User: The target is the DUF4780 domain-containing protein from Aedes albopictus: MDHDFEDALLASPSHGCSKQQSSSSASSQGKAPSDGTGNELKIVIKRVVDDVDADFFEKLLLELSKMQCLVPAHETQPCFKGSGHSLGVGWFHAADSNSLVWLNHSLKIIQESGTVPDFTVSAFIPILHLRRAIVNVPNIPRLGKNGASVVLQTISRLNRNLNTKFWKVIKILPLTNGKYSVIIGIDEKSVNQIEKQSCKIYYSLSQVYVKVYSKNE

The starting design is an 88-residue minibinder: QDDDKIEKLLEKFFDKIDWDKADKFMEENGGFFFFAASSSFFDSDVYEEIAEKLAKEFGLDDDEEEILYYFFFGDDDDFLFVLKKLAQ

This is the structural model for those sequences.
């Protein structure tokens, strides 16, 4: 029962610059936010009225290929680690920042030309490499509508050794006794630091326990 | 007392999931562009299919599958409601 769209994702040709980076990290899960290079080079394509299907994606690839062939031979060529579509969404993975810039520019031209049906372009927002954690915190300060920001600021101010820049609050669950269960995605560097301090962090007028869930569970 | 039951159910659920394996499954089976927060990235039929496949992968029962579904695809109120319902 193998739904392996990664093979389709890697169908794009390469100019030798992409093959060395694509497979070596498969076992380590070491794509911490500090590495950052893969996801910031990814683009997501959605259609305005329909799903991205094979017909649409083939047309989009044809237009992009035409523009790629127009890049003068002496200029840096745009290179891609892969492209594909799955579940009604298209994607591209540029090999480097210059290729990403070219891709965004070319997609804008194609959008404006009307040669393919209307679509939108967005950056890939990665959450898959954050460790899940649960923190039970008092409702001090009160969380209100901006509870995620309040929680992260409270932690950051009181724990100067933690950088919450890459943390993502996934759920804030108000409990009846004036406490919250907060489910957070935490980067590996922060997890390592939290574990060094016995999984306790300062929060408001106390310490709270951070229960981290890991891949070795 | 209700809070204690909710907290224990949440922790029991999280302990039961191999999150590295779940994340890999999501990446391979349509969660490749998963967005944790507010976005309705896919329609509900896709979400139900993903949750069902994950539940089968981890041997989850129907209640645990419902928790899983609302954890990935529900908002905070829906998820808390499911936890409250199942903690009783």
């Amino acid at each position: 029962m193998d739904h392996d769209f990664e093979d389709a994702l890697l169908a794009s040709p390469s100019h030798g610059c992409s093959k060395q980076q694509s497979s070596s990290s498969a076992s380590s899960q070491g794509k911490a936010p500090s590495d950052g290079t893969g996801n910031e080079l990814k683009i997501v394509i959605k259609r305005v009225v329909d799903d991205v299907d094979a017909d649409f994606f083939e047309k989009l690839l044809l237009e992009l290929s035409k523009m790629q062939c127009l890049v003068p031979a002496h200029e840096t060529q745009p290179c891609f680690k892969g492209s594909g579509h799955s579940l009604g969404v298209g994607w591209f993975h540029a090999a480097d920042s210059n290729s990403l810039v070219w891709l965004n520019h070319s997609l804008k031209i194609i959008q404006e030309s009307g040669t393919v049906p209307d679509f939108t372009v967005s950056a890939f927002i990665p959450i898959l490499h954050l460790r899940r954690a649960i923190v039970n915190v008092p409702n001090i300060p009160r969380l209100g509508k901006n509870g995620a920001s309040v929680v992260l600021q409270t932690i950051s101010r009181l724990n100067r050794n933690l950088n919450t820049k890459f943390w993502k609050v996934i759920k804030i669950l108000p409990l009846t006794n004036g406490k919250y269960s907060v489910i957070i995605g935490i980067d590996e560097k922060s997890v390592n630091q939290i574990e060094k301090q016995s999984c306790k962090i300062y929060y408001s007028l106390s310490q709270v326990y951070v229960k981290v869930y890991s891949k070795n569970e | 007392q209700d809070d204690d039951k909710i907290e224990k159910l949440l922790e029991k659920f999280f302990d039961k999931i191999d999150w590295d394996k779940a994340d890999k499954f999501m990446e391979e089976n349509g969660g490749f562009f998963f967005f944790a927060a507010s976005s309705s990235f896919f329609d509900s039929d896709v979400y139900e299919e993903i949750a069902e496949k994950l539940a089968k992968e981890f041997g989850l029962d129907d209640d645990e599958e419902e928790i899983l579904y609302y954890f990935f695809f529900g908002d905070d109120d829906d998820f808390l409601f499911v936890l409250k319902k199942l903690a009783q």

Where does it sit?

Model: It lies against target strands bearing R132, I134, I170 to T176 and I183, and loops around H129 and Y213. All structures and binding effects here are computed, not measured. Each mutant is compared with the template, the best design so far.

User: Binder D3, in helix 1, touches target L175 and hydrogen-bonds to T176, while E28 grazes target H3. I claim D3->S/E28->D binds better. Agree or disagree?

Model: Disagree; it is predicted to be about equal, so the template stays. In a different pose, S3 keeps those contacts and adds target N177, while D28 has no steady partner. A small polar group seems sufficient at position 3.

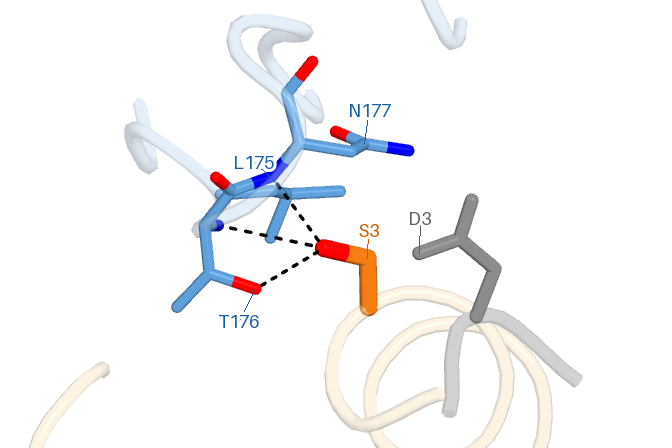
D3->S beside target L175, T176 and N177, with the old side chain gray, the new orange and target residues blue. Dashes in these pictures mark polar contacts in a single prediction; a bond that most other predictions lack is treated as absent in the text.

User: Binder loop residue D18 brushes target K215 and E217, and K24, in helix 2, has no stable contact. Does D18->N/K24->D gain or lose affinity?

Model: It gains predicted affinity and becomes the template. N18 hydrogen-bonds to target N216, while D24 and its neighbor D23 bond to target H129. These new polar links may outweigh binder F33 leaving target V89, though neither mutation can be credited alone.

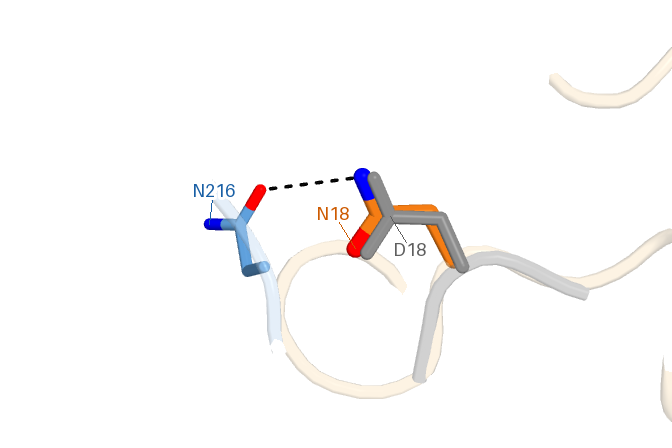
D18->N near target N216, with the old binder laid onto the new pose.

User: Binder E27 forms a salt bridge with target K42 and touches L128. The backbone of G74, in a loop, bonds to target K171. Does binding survive E27->K/G74->D intact?

Model: No, it weakens sharply in the prediction, and no reliable pose emerges. Lysine could repel K42, or aspartate could strain a loop that needs glycine's flexibility.

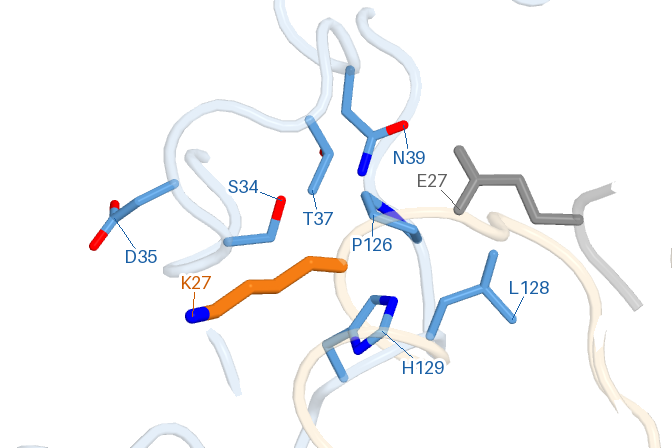
E27->K superimposed on the earlier pose, near target N39, L128 and H129.

User: In helix 1, E11 pairs with target K211, and F14 rests on R132, I134, I183 and Y213. Is E11->H/F14->M an upgrade?

Model: Yes, it's a predicted upgrade, and the new template. H11 lies against I134 and hydrogen-bonds to Y213, while M14 keeps R132 and Y213. Histidine's ring offers both packing and a polar group, which may suit this patch better than a salt bridge, with flexible methionine perhaps making room.

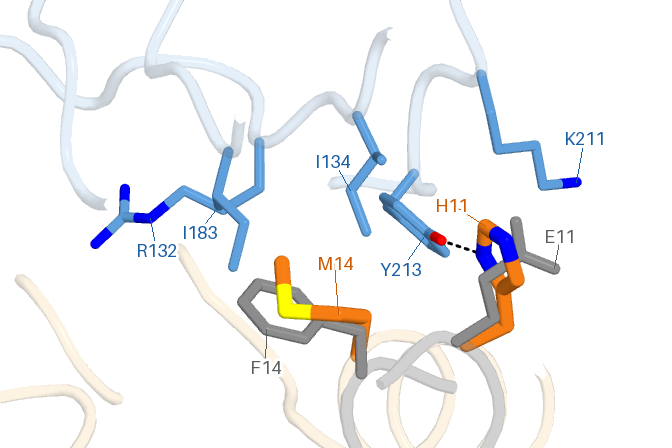
E11->H/F14->M among target R132, I134, I183, K211 and Y213.

User: Binder F32 contacts target W91 and F124, and Y47, in helix 3, contacts L87. Does F32->Y/Y47->R bind more tightly?

Model: No, modelled binding is essentially unchanged, and the template stands. Y32 keeps only F124, and R47 has no lasting contact, suggesting that the lost packing matters little.

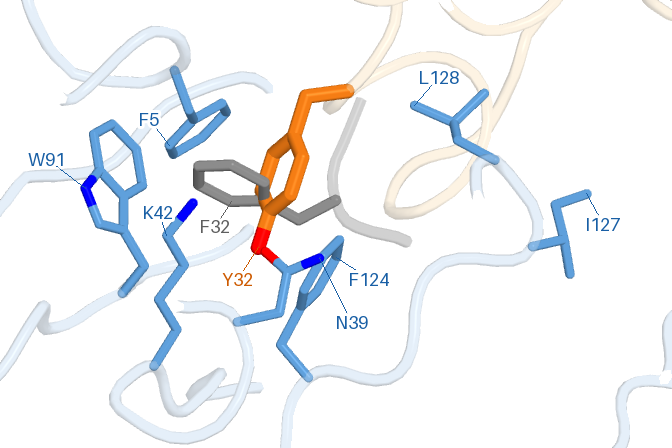
F32->Y near target W91 and F124.

User: Binder H11 engages target I134 and Y213, and D24 bonds to H129. My claim is that reverting both, H11->E/D24->K, improves binding. Agree?

Model: Disagree; it is predicted to bind worse. E11 regains the K211 salt bridge, but K24 finds no partner and binder D23 slips off H129. The salt bridge apparently cannot replace what is lost.

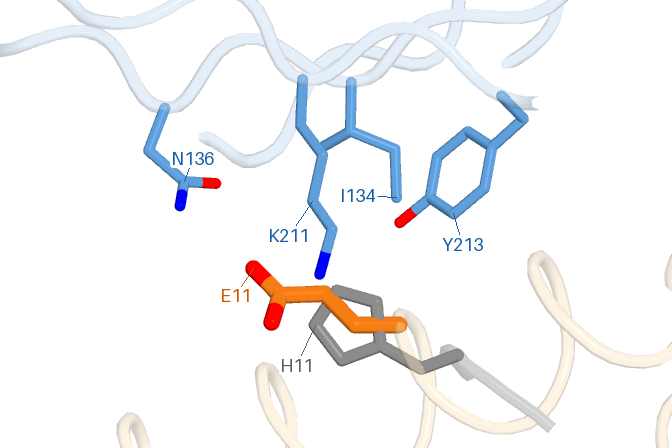
H11->E among target I134, N136, K211 and Y213.

User: Binder D20 touches target K215, and F79, in helix 5, covers K171, L173 and I183. Tell me whether D20->N/F79->I gains or loses affinity.

Model: It loses predicted affinity. N20 only skims H129 and K215, and I79 hardly reaches K171 and L173. Isoleucine is probably too short to replace the broad ring, although position 20 may contribute.

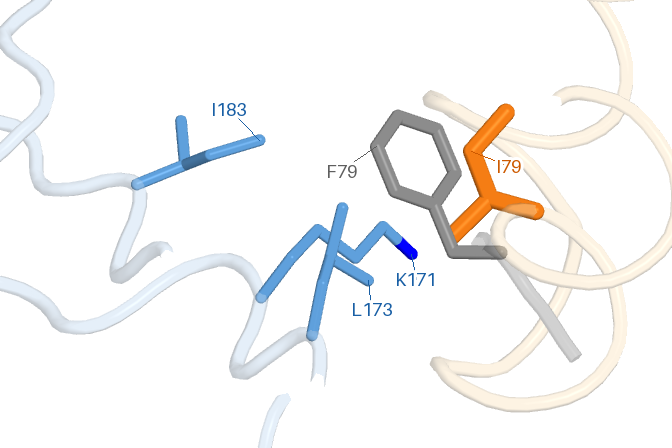
F79->I beside target K171, L173 and I183.

User: D24 still bonds to target H129, and binder F33 grazes L87. Does binding survive D24->N/F33->S?

Model: Yes, it is predicted to stay intact, without displacing the template. N24 loses the bond and S33 just brushes target I127. That bond looks dispensable, which hints that H11 matters more in the double reversion.

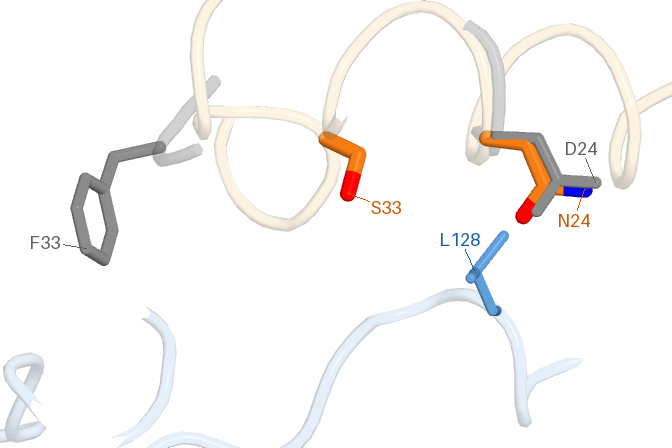
D24->N/F33->S near target L128, with the old binder laid onto the new pose.

User: Binder W19 leans on target R132. D76, in helix 5, touches K171 and bonds to the I172 backbone. Is W19->Q/D76->W an upgrade?

Model: No, it's a large predicted downgrade, with no dependable pose. Glutamine gives up a ring against arginine, while tryptophan puts bulk where a small acid meets the strand. Either could be responsible.

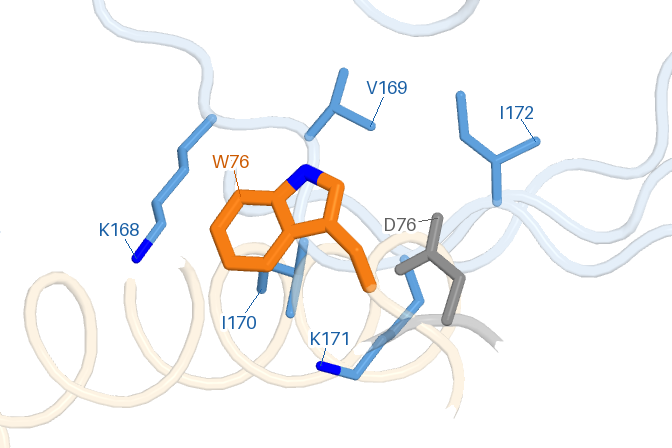
D76->W superimposed on the earlier pose, beside target I170, K171 and I172.

User: In helix 1, E7 touches target L175, while loop residue A36 has no steady contact. Does E7->M/A36->D bind more tightly?

Model: Yes, it is expected to, and it becomes the template. M7 contacts both L175 and S181, while D36 remains unengaged. A nonpolar chain plausibly suits leucine better than a charged one, though the mutations are not separated.

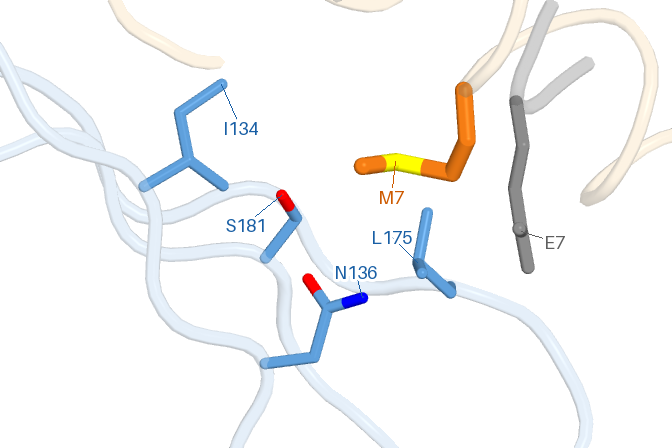
E7->M near target L175 and S181.

User: Binder I17 brushes target S214. F71, in helix 4, sits on I170 and I183, and its backbone bonds to K171. I claim I17->V/F71->L is the better binder. Agree?

Model: Disagree; the prediction is about equal, so nothing carries forward. V17 loses touch, and L71 keeps only the backbone bond, which may matter more here than the ring.

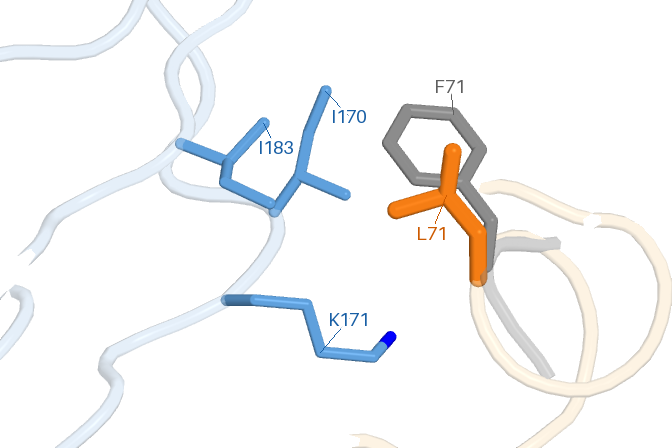
F71->L near target I170, K171 and I183, with the old binder laid onto the new pose.

User: H11 engages target I134 and Y213. D23, in helix 2, touches L128 and H129 and forms a salt bridge with R132. Does H11->E/D23->Y gain or lose affinity?

Model: It loses a great deal of predicted affinity. E11 scarcely reaches I134 and Y213. Y23 touches H129 and hydrogen-bonds to R132, but cannot pair charges. The earlier mutant with H11->E suffers less, so losing the acid at 23 probably adds to the damage.

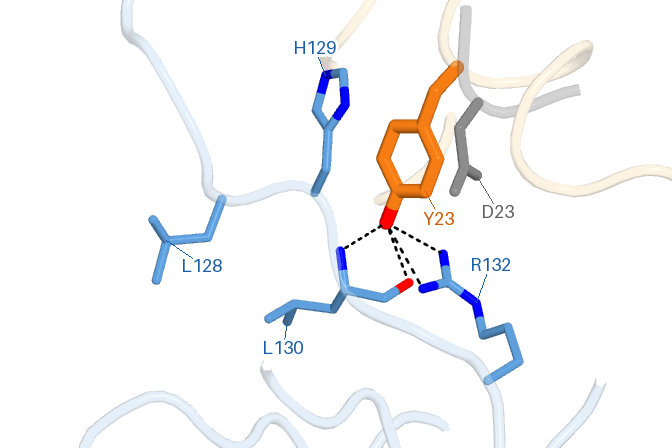
D23->Y near target L128, H129 and R132, with the old binder laid onto the new pose.

User: Binder D20 touches target K215, with a bond between their backbones, and E27 now bonds to H129. Does binding survive D20->M/E27->N intact?

Model: Yes, computed binding holds level, and the template stays. M20 moves to target H129 and E217, and N27 grazes L128. Neither acid seems essential, which points toward F79->I, and toward G74->D or the positive charge of K27, in the earlier losses.

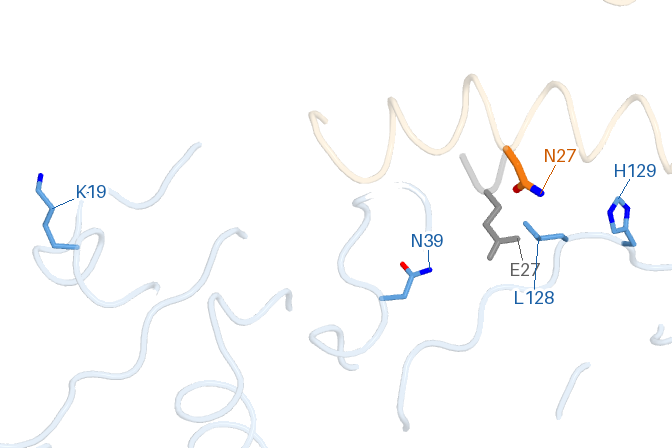
E27->N near target N39, L128 and H129.

User: L10, in helix 1, nestles against target I134 and I183, and binder loop residue F42 skims S86. Is L10->Y/F42->Y an upgrade?

Model: No, it's a steep predicted downgrade. Y10 adds target Y213, and Y42 reaches L87, G88 and V89, but binder M7, H11 and D15 lose their packing on L175, I134 and Y213 respectively. The larger tyrosine at 10 may pry helix 1 away.

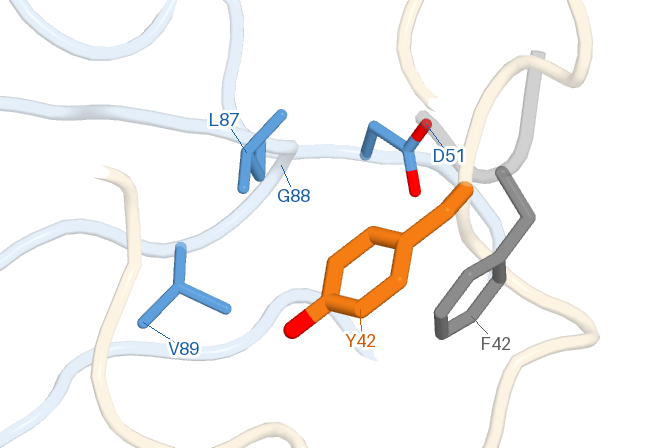
F42->Y near target L87, G88 and V89, with the old binder laid onto the new pose.

User: Binder F35 has no stable contact, and F42 skims target S86. Does F35->E/F42->Q bind more tightly?

Model: No, predicted binding is essentially unchanged. E35 forms a salt bridge with target K168, likely too exposed to add much, and Q42 has no steady partner. This tolerance at 42 casts further suspicion on L10->Y.

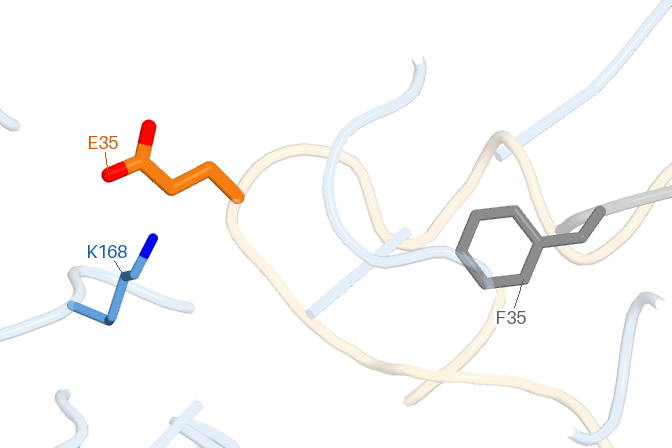
F35->E near target K168, with the old binder laid onto the new pose.

User: Which design comes out best?

Model: The one carrying E7->M/E11->H/F14->M/D18->N/K24->D/A36->D, predicted to bind far better than the start, with a confidently modelled interface: QDDDKIMKLLHKFMDKINWDKADDFMEENGGFFFFDASSSFFDSDVYEEIAEKLAKEFGLDDDEEEILYYFFFGDDDDFLFVLKKLAQ

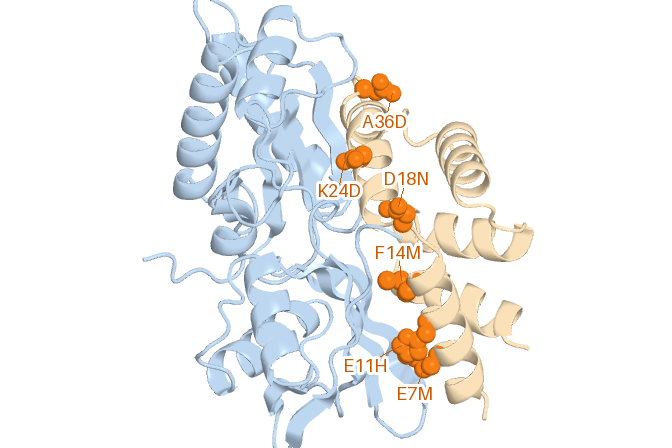
The final complex, target pale blue and binder pale orange, with side chains that differ from the start as orange spheres.

User: What does this target want from a binder?

Model: The predictions favor a snug, largely nonpolar helix 1, with M7 on target L175, L10 on I134 and I183, H11 bonding to Y213, and M14 on R132 and Y213. They favor neutral N18 beside target N216, and aromatic W19 and acidic D23 at R132. Along the target's K171 strand, they favor backbone bonds from binder positions 71 and 74, a small acid at 76 and a broad ring at 79.

Binder positions 3, 20, 32, 33, 35 and 47 look tolerant. Since the mutations come in pairs, individual blame is inferred, but the predictions argue against bulk at 10, 23 or 76, glutamate at 11, lysine at 27, shrinking W19 or F79, and replacing G74.